# Side-chain changes in a minibinder against nucleoside diphosphate kinase

The target is nucleoside diphosphate kinase from Lactobacillales.

Target sequence: MGQERTLILVKPDGVSQGHIGEVITRLERKGYQIEALKVTYATRAQLDQHYQDKIDKPFYPEMVKYMQEGPIVAIIASGISVVDVFRRMAGQTNVLEADFGTIRGDFGRQWSDGVMRNVVHSSDSVEHAEREIGIWFN

Starting binder sequence: GRITVRQDEDGTVTVSLERGMPILRMRFKRRVTKRQLLRAVEEMYRDLLREARAKGMRDREDIEGLQILENVARQLRRAIARDERAGGRR

Predicted structure:
Amino acid sequence: MGQERTLILVKPDGVSQGHIGEVITRLERKGYQIEALKVTYATRAQLDQHYQDKIDKPFYPEMVKYMQEGPIVAIIASGISVVDVFRRMAGQTNVLEADFGTIRGDFGRQWSDGVMRNVVHSSDSVEHAEREIGIWFN
Amino acid sequence: GRITVRQDEDGTVTVSLERGMPILRMRFKRRVTKRQLLRAVEEMYRDLLREARAKGMRDREDIEGLQILENVARQLRRAIARDERAGGRR
């Protein structure tokens, strides 16, 4: 019914642990189209736009540091209900509570520095997806 | 991992992971103890949780922020306990 697009980021831990192919495979197995894909390095300007309502939060330094630890993969995926369906495929943001079978449940973990790294970002609404696509693919 | 806490003369408190990577930055009008910092972090956690619940827990960055604050609080509690054990031996 609703053909839509979403933005997916494979975060630095997802790249370094070799999960890019798994994210791509799960999208294709579910029948979604990959409209664009690139390896990139997040700039501070992109992160400030992406996280715009979190810039002034005391915990924002950790969010920036995480996303800049290494390269990321940005993906535009499209299809019916792709925003909500991929969020379900990604699993709960808290990787210790994410179900096995989801990206975060299978591949996310708490690291020795106490930081929980959660593998992927995906847009939480169609409106946010179109804004985020503009940030990462402009 | 073990944290460090630095207070600058301008009132900025920086909490860093073991290799100097900042994970939290706050500003205070006066110098603060680790217990005072912990109380501020716990209050911030409660405020952020209230905000996140008002959005139906759909803002994933709020959830990530809660996780960061929880980790900072846990590390501060460990540091306070270490300080008390060192002082308590005398």

Every structure and binding effect described here is a computed prediction, not a measurement.

## 1. L24H

L24H, in the binder's third strand, is predicted to be severely damaging. The leucine rests against target P58, whereas the histidine variant cannot be placed reliably on the target. A polar ring may be a poor partner for proline, though there are no new contacts to inspect. The starting design remains the template.

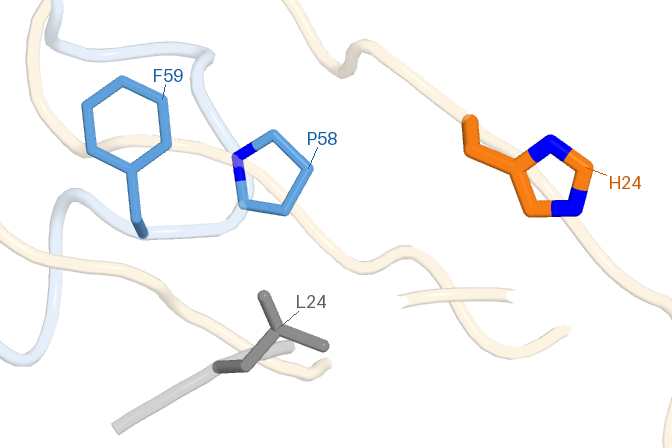
L24H overlaid on the earlier pose near target P58 and F59, with the old side chain gray, the new one orange and target residues blue. Only one of the repeated predictions is pictured each time, with dashes for its possible hydrogen bonds; the text goes by what most predictions agree on, which may be fewer bonds.

## 2. M44L/Q67K/N71Y

M44L/Q67K/N71Y leaves the modelled interface about as good as before. In helix 1, leucine takes over methionine's contact with target P58. In helix 2, position 67 leaves target N94 and M116 for W111, and position 71 loses its hydrogen bond to the target's G114 backbone. The binder shifts, losing its salt bridge to target K11 but gaining packing on P61 and R104, which may compensate. The template is unchanged.

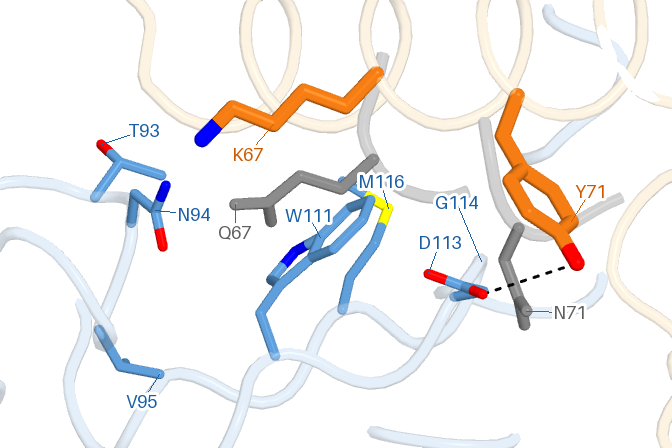
Q67K and N71Y with target N94, W111, G114 and M116.

## 3. R60E

With R60E, at the start of helix 2, the modelled interface improves greatly. The arginine sits close to two target arginines, R87 and R104. Glutamate forms salt bridges with both and a hydrogen bond to target T93. Turning repulsion into attraction is the likely source of the gain, and this variant becomes the template.

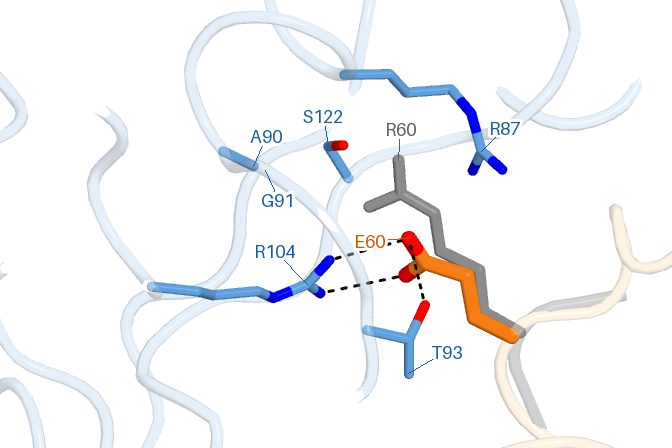
R60E among target R87, T93 and R104.

## 4. M26I

M26I makes the design less likely to bind, by the model. Methionine reaches from strand 3 to lie against target P58, which isoleucine only grazes. The shorter side chain, branched close to the backbone, probably has the wrong shape to cover the proline ring. The template keeps M26.

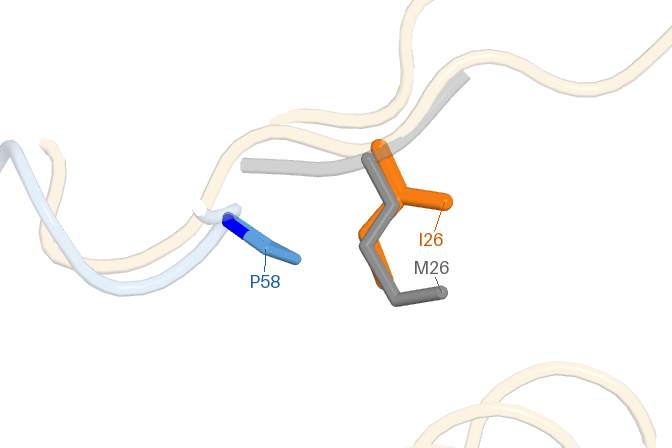
M26I beside target P58.

## 5. N71L

N71L, in helix 2, is predicted to be damaging. In this template the asparagine hydrogen-bonds to the backbone of target D113 and sits against G114. Leucine cannot make that bond and only brushes target G114 and V115. The lost bond plausibly matters, although variant 2 manages without one, with other changes and a shifted pose. N71 stays in the binder.

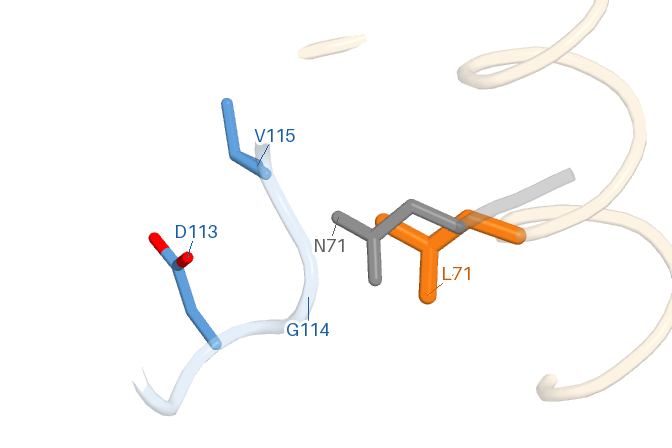
N71L next to target D113, G114 and V115.

## 6. I23V

With I23V, in strand 3, the modelled interface deteriorates. Both side chains lie against target E62, and binder L24 even gains a contact with target F59. Valine offers a little less nonpolar surface, but the contacts do not explain the decline. The change is not kept.

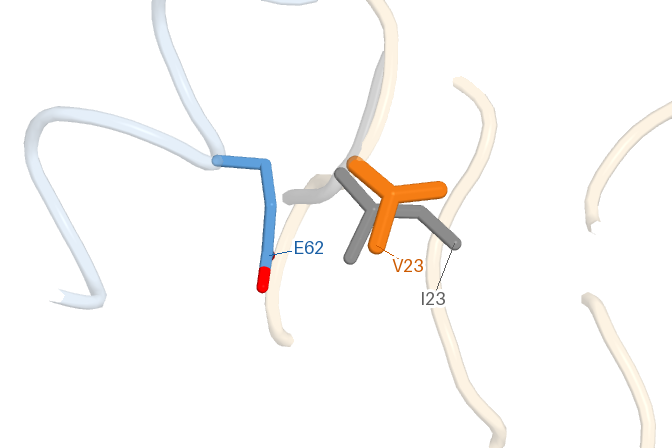
I23V beside target E62.

## 7. R25E/E51Y/I63V

The R25E/E51Y/I63V variant is much less likely to bind, by the model. Position 25 in strand 3 keeps its backbone hydrogen bond to target P58, and position 63 in helix 2 still meets target T93. Tyrosine at 51 in helix 1, however, gives up the salt bridge to target K57. Binder M26 and L69 also lose contact with target P58 and F59, respectively. A looser hold on this stretch could explain the result, but no single change can be blamed. The template stands.

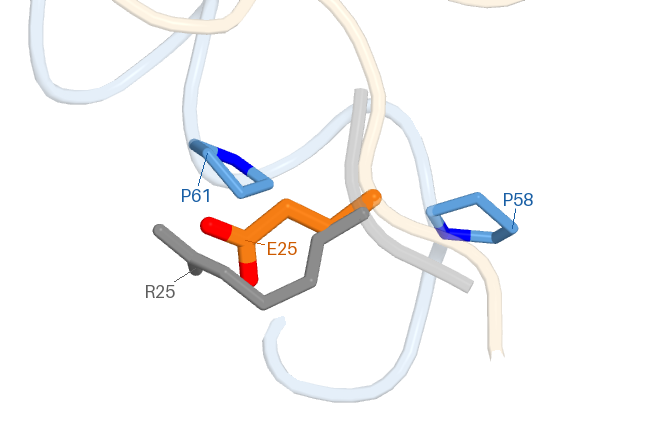
R25E with target P58 and P61.

## 8. M44E/R50Q/E61D

M44E/R50Q/E61D is predicted to be advantageous. In helix 1, glutamate at 44 still rests on target P58, and position 50 makes no lasting contact either way. In helix 2, the shorter aspartate at 61 keeps the same target neighbours, Y51, K54 and M63. The visible gains lie elsewhere: binder K55 forms a salt bridge with target D53, and binder Q67 meets target N94. A small adjustment in fit may be responsible, though the changes cannot be credited separately. All three enter the template.

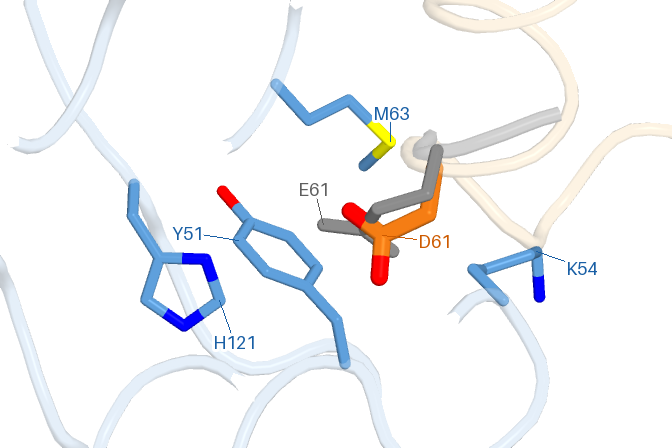
E61D among target Y51, K54 and M63.

## 9. M26R/I63L/L69M

With M26R/I63L/L69M, the modelled interface deteriorates sharply. Arginine at 26 loses target P58, leucine at 63 stays on target T93, and position 69 in helix 2 switches from target F59 to P58. Binder L24 also comes off that proline, and binder R25 loses its backbone hydrogen bond to it. Together the changes seem to unseat strand 3, and none is retained.

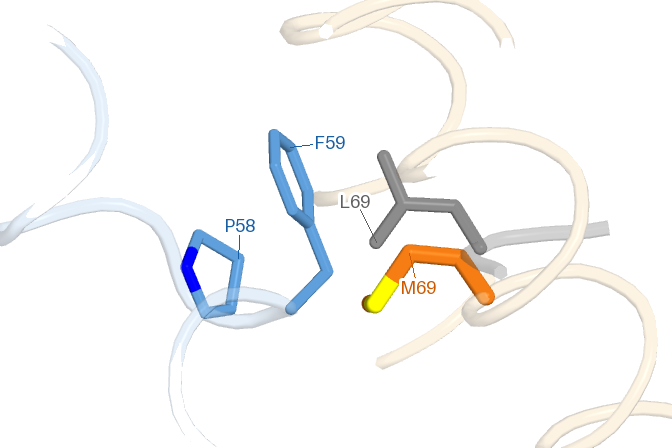
L69M near target P58 and F59.

## 10. L17D

L17D, in a binder loop, makes the design more likely to bind, by the model. Leucine only skims target D113 and V115, while aspartate forms a salt bridge with target K65. Binder I23 gains a backbone hydrogen bond to target E62, and binder E60 regains a salt bridge to target R87, although binder K55 loses its pairing with target D53. The benefit probably comes from giving an underused position a charged partner. This variant is the new template.

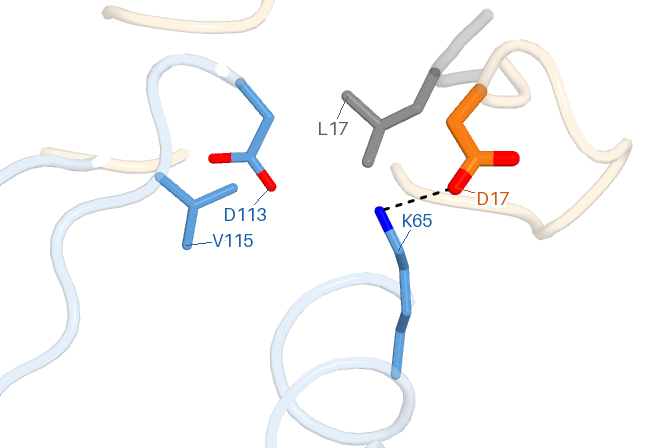
L17D with target K65, D113 and V115.

## 11. I23V

I23V, made on the current template, is predicted to be tolerated. Both residues touch target E62 and form a backbone hydrogen bond with it. That bond is absent from the template used for variant 6, and it may now make the extra carbon of isoleucine dispensable. With no gain, the template keeps I23.

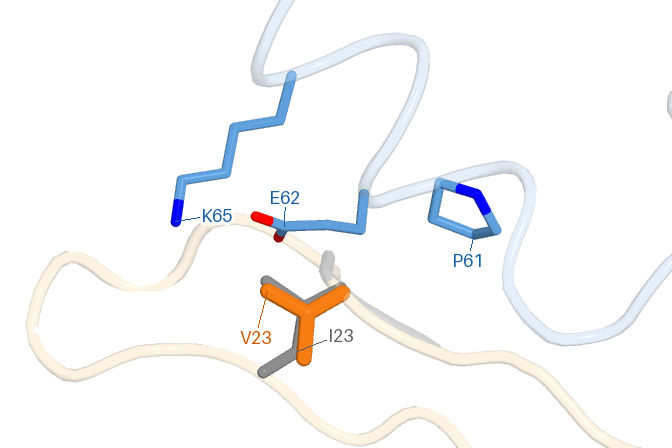
I23V near target P61, E62 and K65.

## 12. I23S/D61E/G65M

The combination I23S/D61E/G65M is predicted to be very damaging. Serine keeps the backbone bond at 23 but trades packing for hydrogen bonds to target E62 and K65. Glutamate at 61 loses contact with target K54. Methionine replaces a helix 2 glycine that scarcely reaches target F59, and lies against target K54, F59 and M63. Added contacts need not mean a better fit: the methionine may crowd the helix, though its effect is not isolated. The template is unchanged.

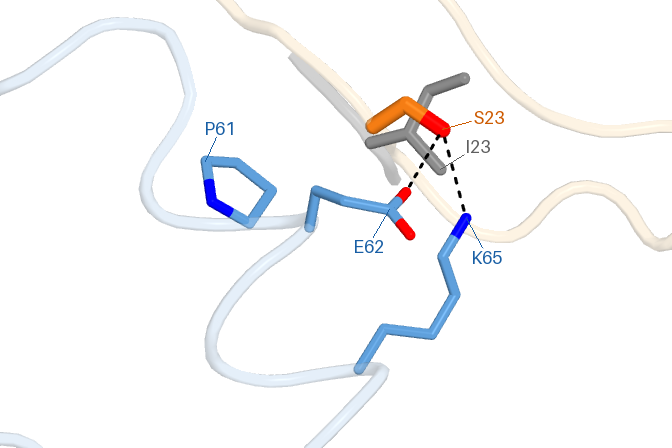
I23S with target P61, E62 and K65.

## 13. L24K/E44I/D62Q

L24K/E44I/D62Q leaves the design far less likely to bind, by the model. Lysine at 24 still lies on target P58, but isoleucine at 44 hardly reaches it. Neutral glutamine at 62, in helix 2, gives up the salt bridge to target K54. Binder M21 and I23 also detach from target K65 and E62, respectively. Both the lost charge pair and a disturbed strand 3 could contribute, and the changes are dropped.

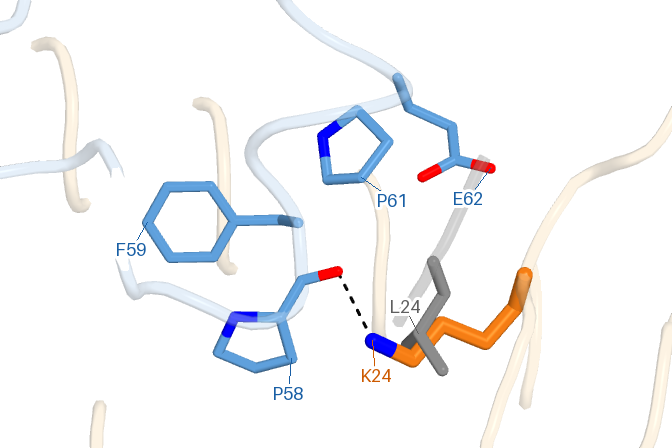
L24K beside target P58, F59, P61 and E62.

## 14. P22D/L24W/E60L

With P22D/L24W/E60L, the modelled interface deteriorates. Loop position 22 remains at the fringe of the site, and tryptophan at 24 keeps the contact with target P58. Leucine at 60 still touches target T93, but loses the hydrogen bond to it and the salt bridges to target R87 and R104. Given variant 3, these losses are the likeliest cause, although the other changes may contribute. The template stays as it is.

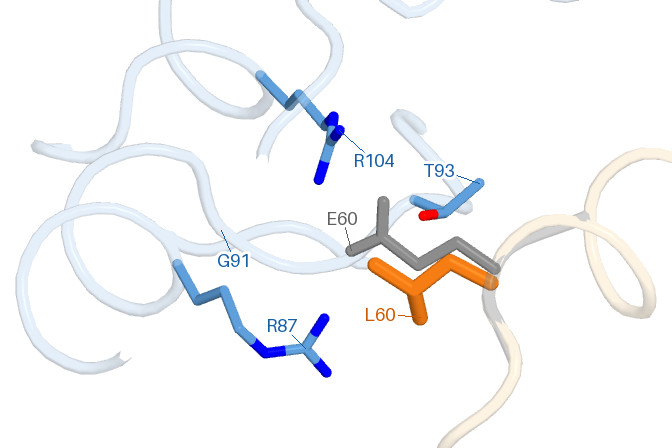
E60L among target R87, T93 and R104.

## 15. M26L

M26L is predicted to be tolerated. Leucine preserves the contact with target P58 that isoleucine weakens and the arginine variant loses. This suggests that the position needs a nonpolar side chain of suitable shape, with no special role for sulfur. M26 remains in the template.

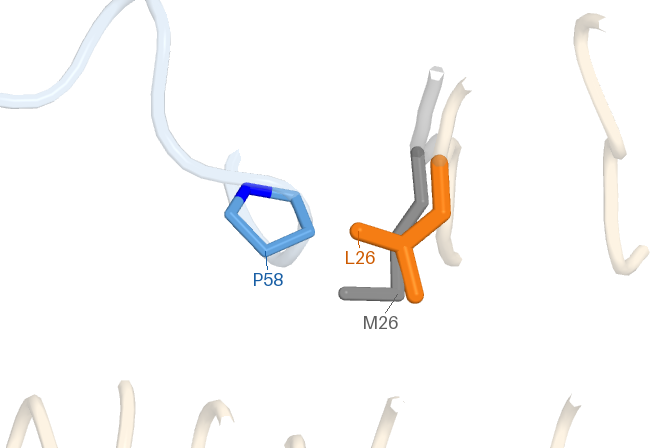
M26L beside target P58.

## 16. L69I

The L69I variant is about as likely to bind as the template, by the model. Either isomer gives target F59 a hydrophobic partner, which probably explains the tolerance. Binder I23 loses its backbone bond to target E62 at no evident cost. The change is not carried forward.

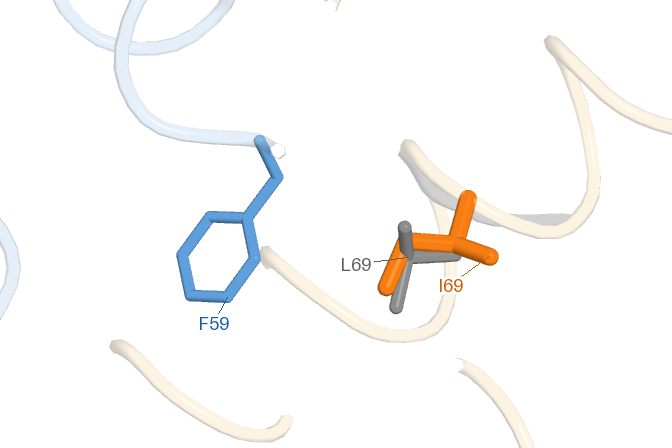
L69I next to target F59.

## 17. M21R

With M21R, in the loop before strand 3, the modelled interface holds steady. Both residues lie against target K65. Arginine's long aliphatic stem can presumably stand in for methionine while keeping its charge clear of the lysine's. The template retains M21.

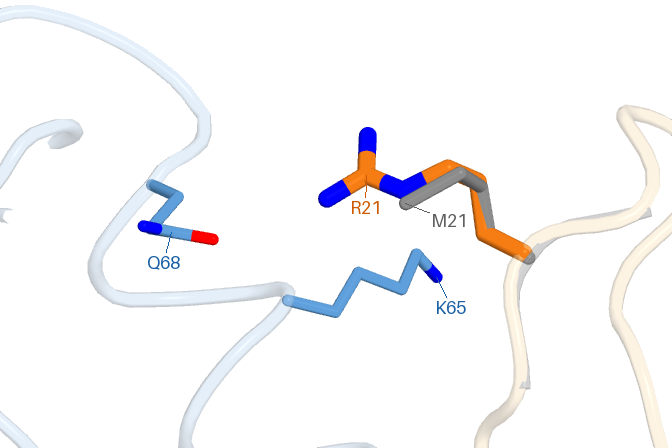
M21R with target K65 and Q68.

## 18. Q67N

Q67N, in helix 2, is predicted to be tolerated. The shorter amide still reaches target M116, so glutamine's extra length appears unnecessary. The template keeps Q67.

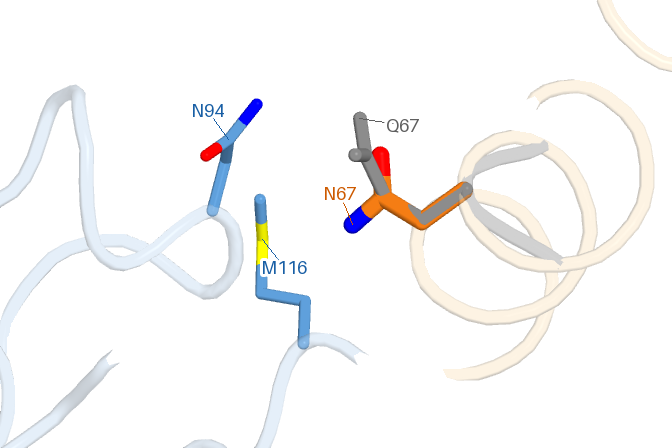
Q67N near target N94 and M116.

## 19. R74N

R74N makes the design neither more nor less likely to bind, by the model. This helix 2 arginine only brushes target Q110, and asparagine makes no lasting contact, so there is probably little to lose. The change is not adopted.

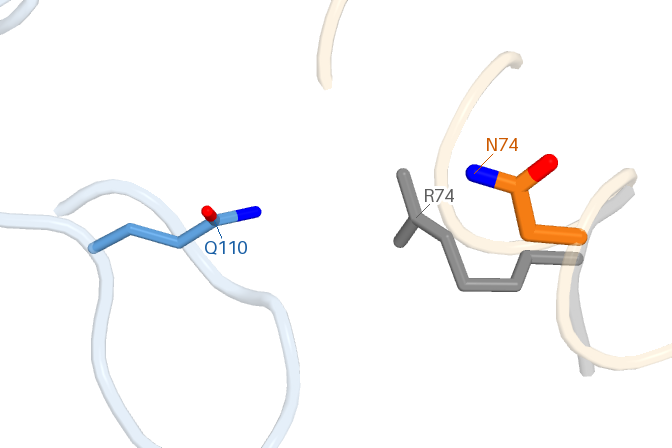
R74N with target Q110.

## The final design and what the target favors

The best design is variant 10, which carries L17D/M44E/R50Q/R60E/E61D. It is much more likely to bind than the starting design, by the model, and its interface is predicted with confidence.

Final binder sequence: GRITVRQDEDGTVTVSDERGMPILRMRFKRRVTKRQLLRAVEEEYRDLLQEARAKGMRDEDDIEGLQILENVARQLRRAIARDERAGGRR

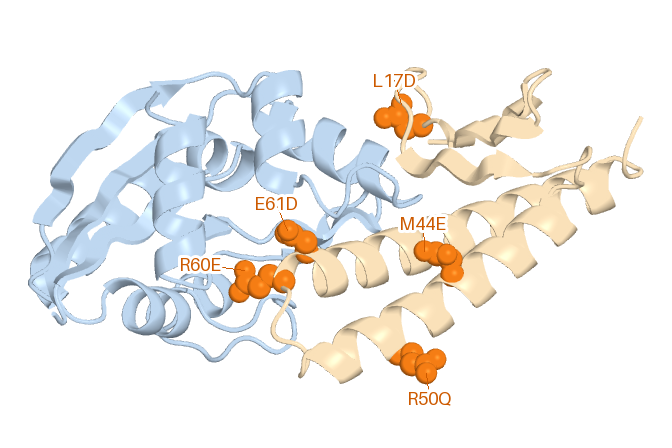
The final complex, with the target pale blue, the binder pale orange and side chains that differ from the start as orange spheres.

The predictions favor acidic side chains facing this target's basic residues. The clearest case is binder E60 beside target R87 and R104, followed by binder D17 against target K65. Binder E51 pairs with target K57, binder D59 and D62 with target K54, and binder E64 with target K11, although none of these pairs is tested alone. Binder E44, Q50 and D61 are supported only as a group.

They also favor close packing around target P58 and F59. Strand 3 covers the proline with leucine at 24 and methionine or leucine at 26, held by a backbone hydrogen bond from position 25. Isoleucine is the safer choice at 23, since tolerance of valine depends on the template. Binder L48, I68 and leucine or isoleucine at 69 meet the phenylalanine, while asparagine at 71 bonds to the target backbone. Binder positions 21, 67 and 74 accept the single changes tried.

The predictions argue against arginine at binder position 60, histidine at 24, isoleucine at 26 and leucine at 71. They also disfavor combinations that pull strand 3 off target P58 or give up the salt bridges to target K54, K57, R87 and R104 and, less certainly, added bulk at binder G65.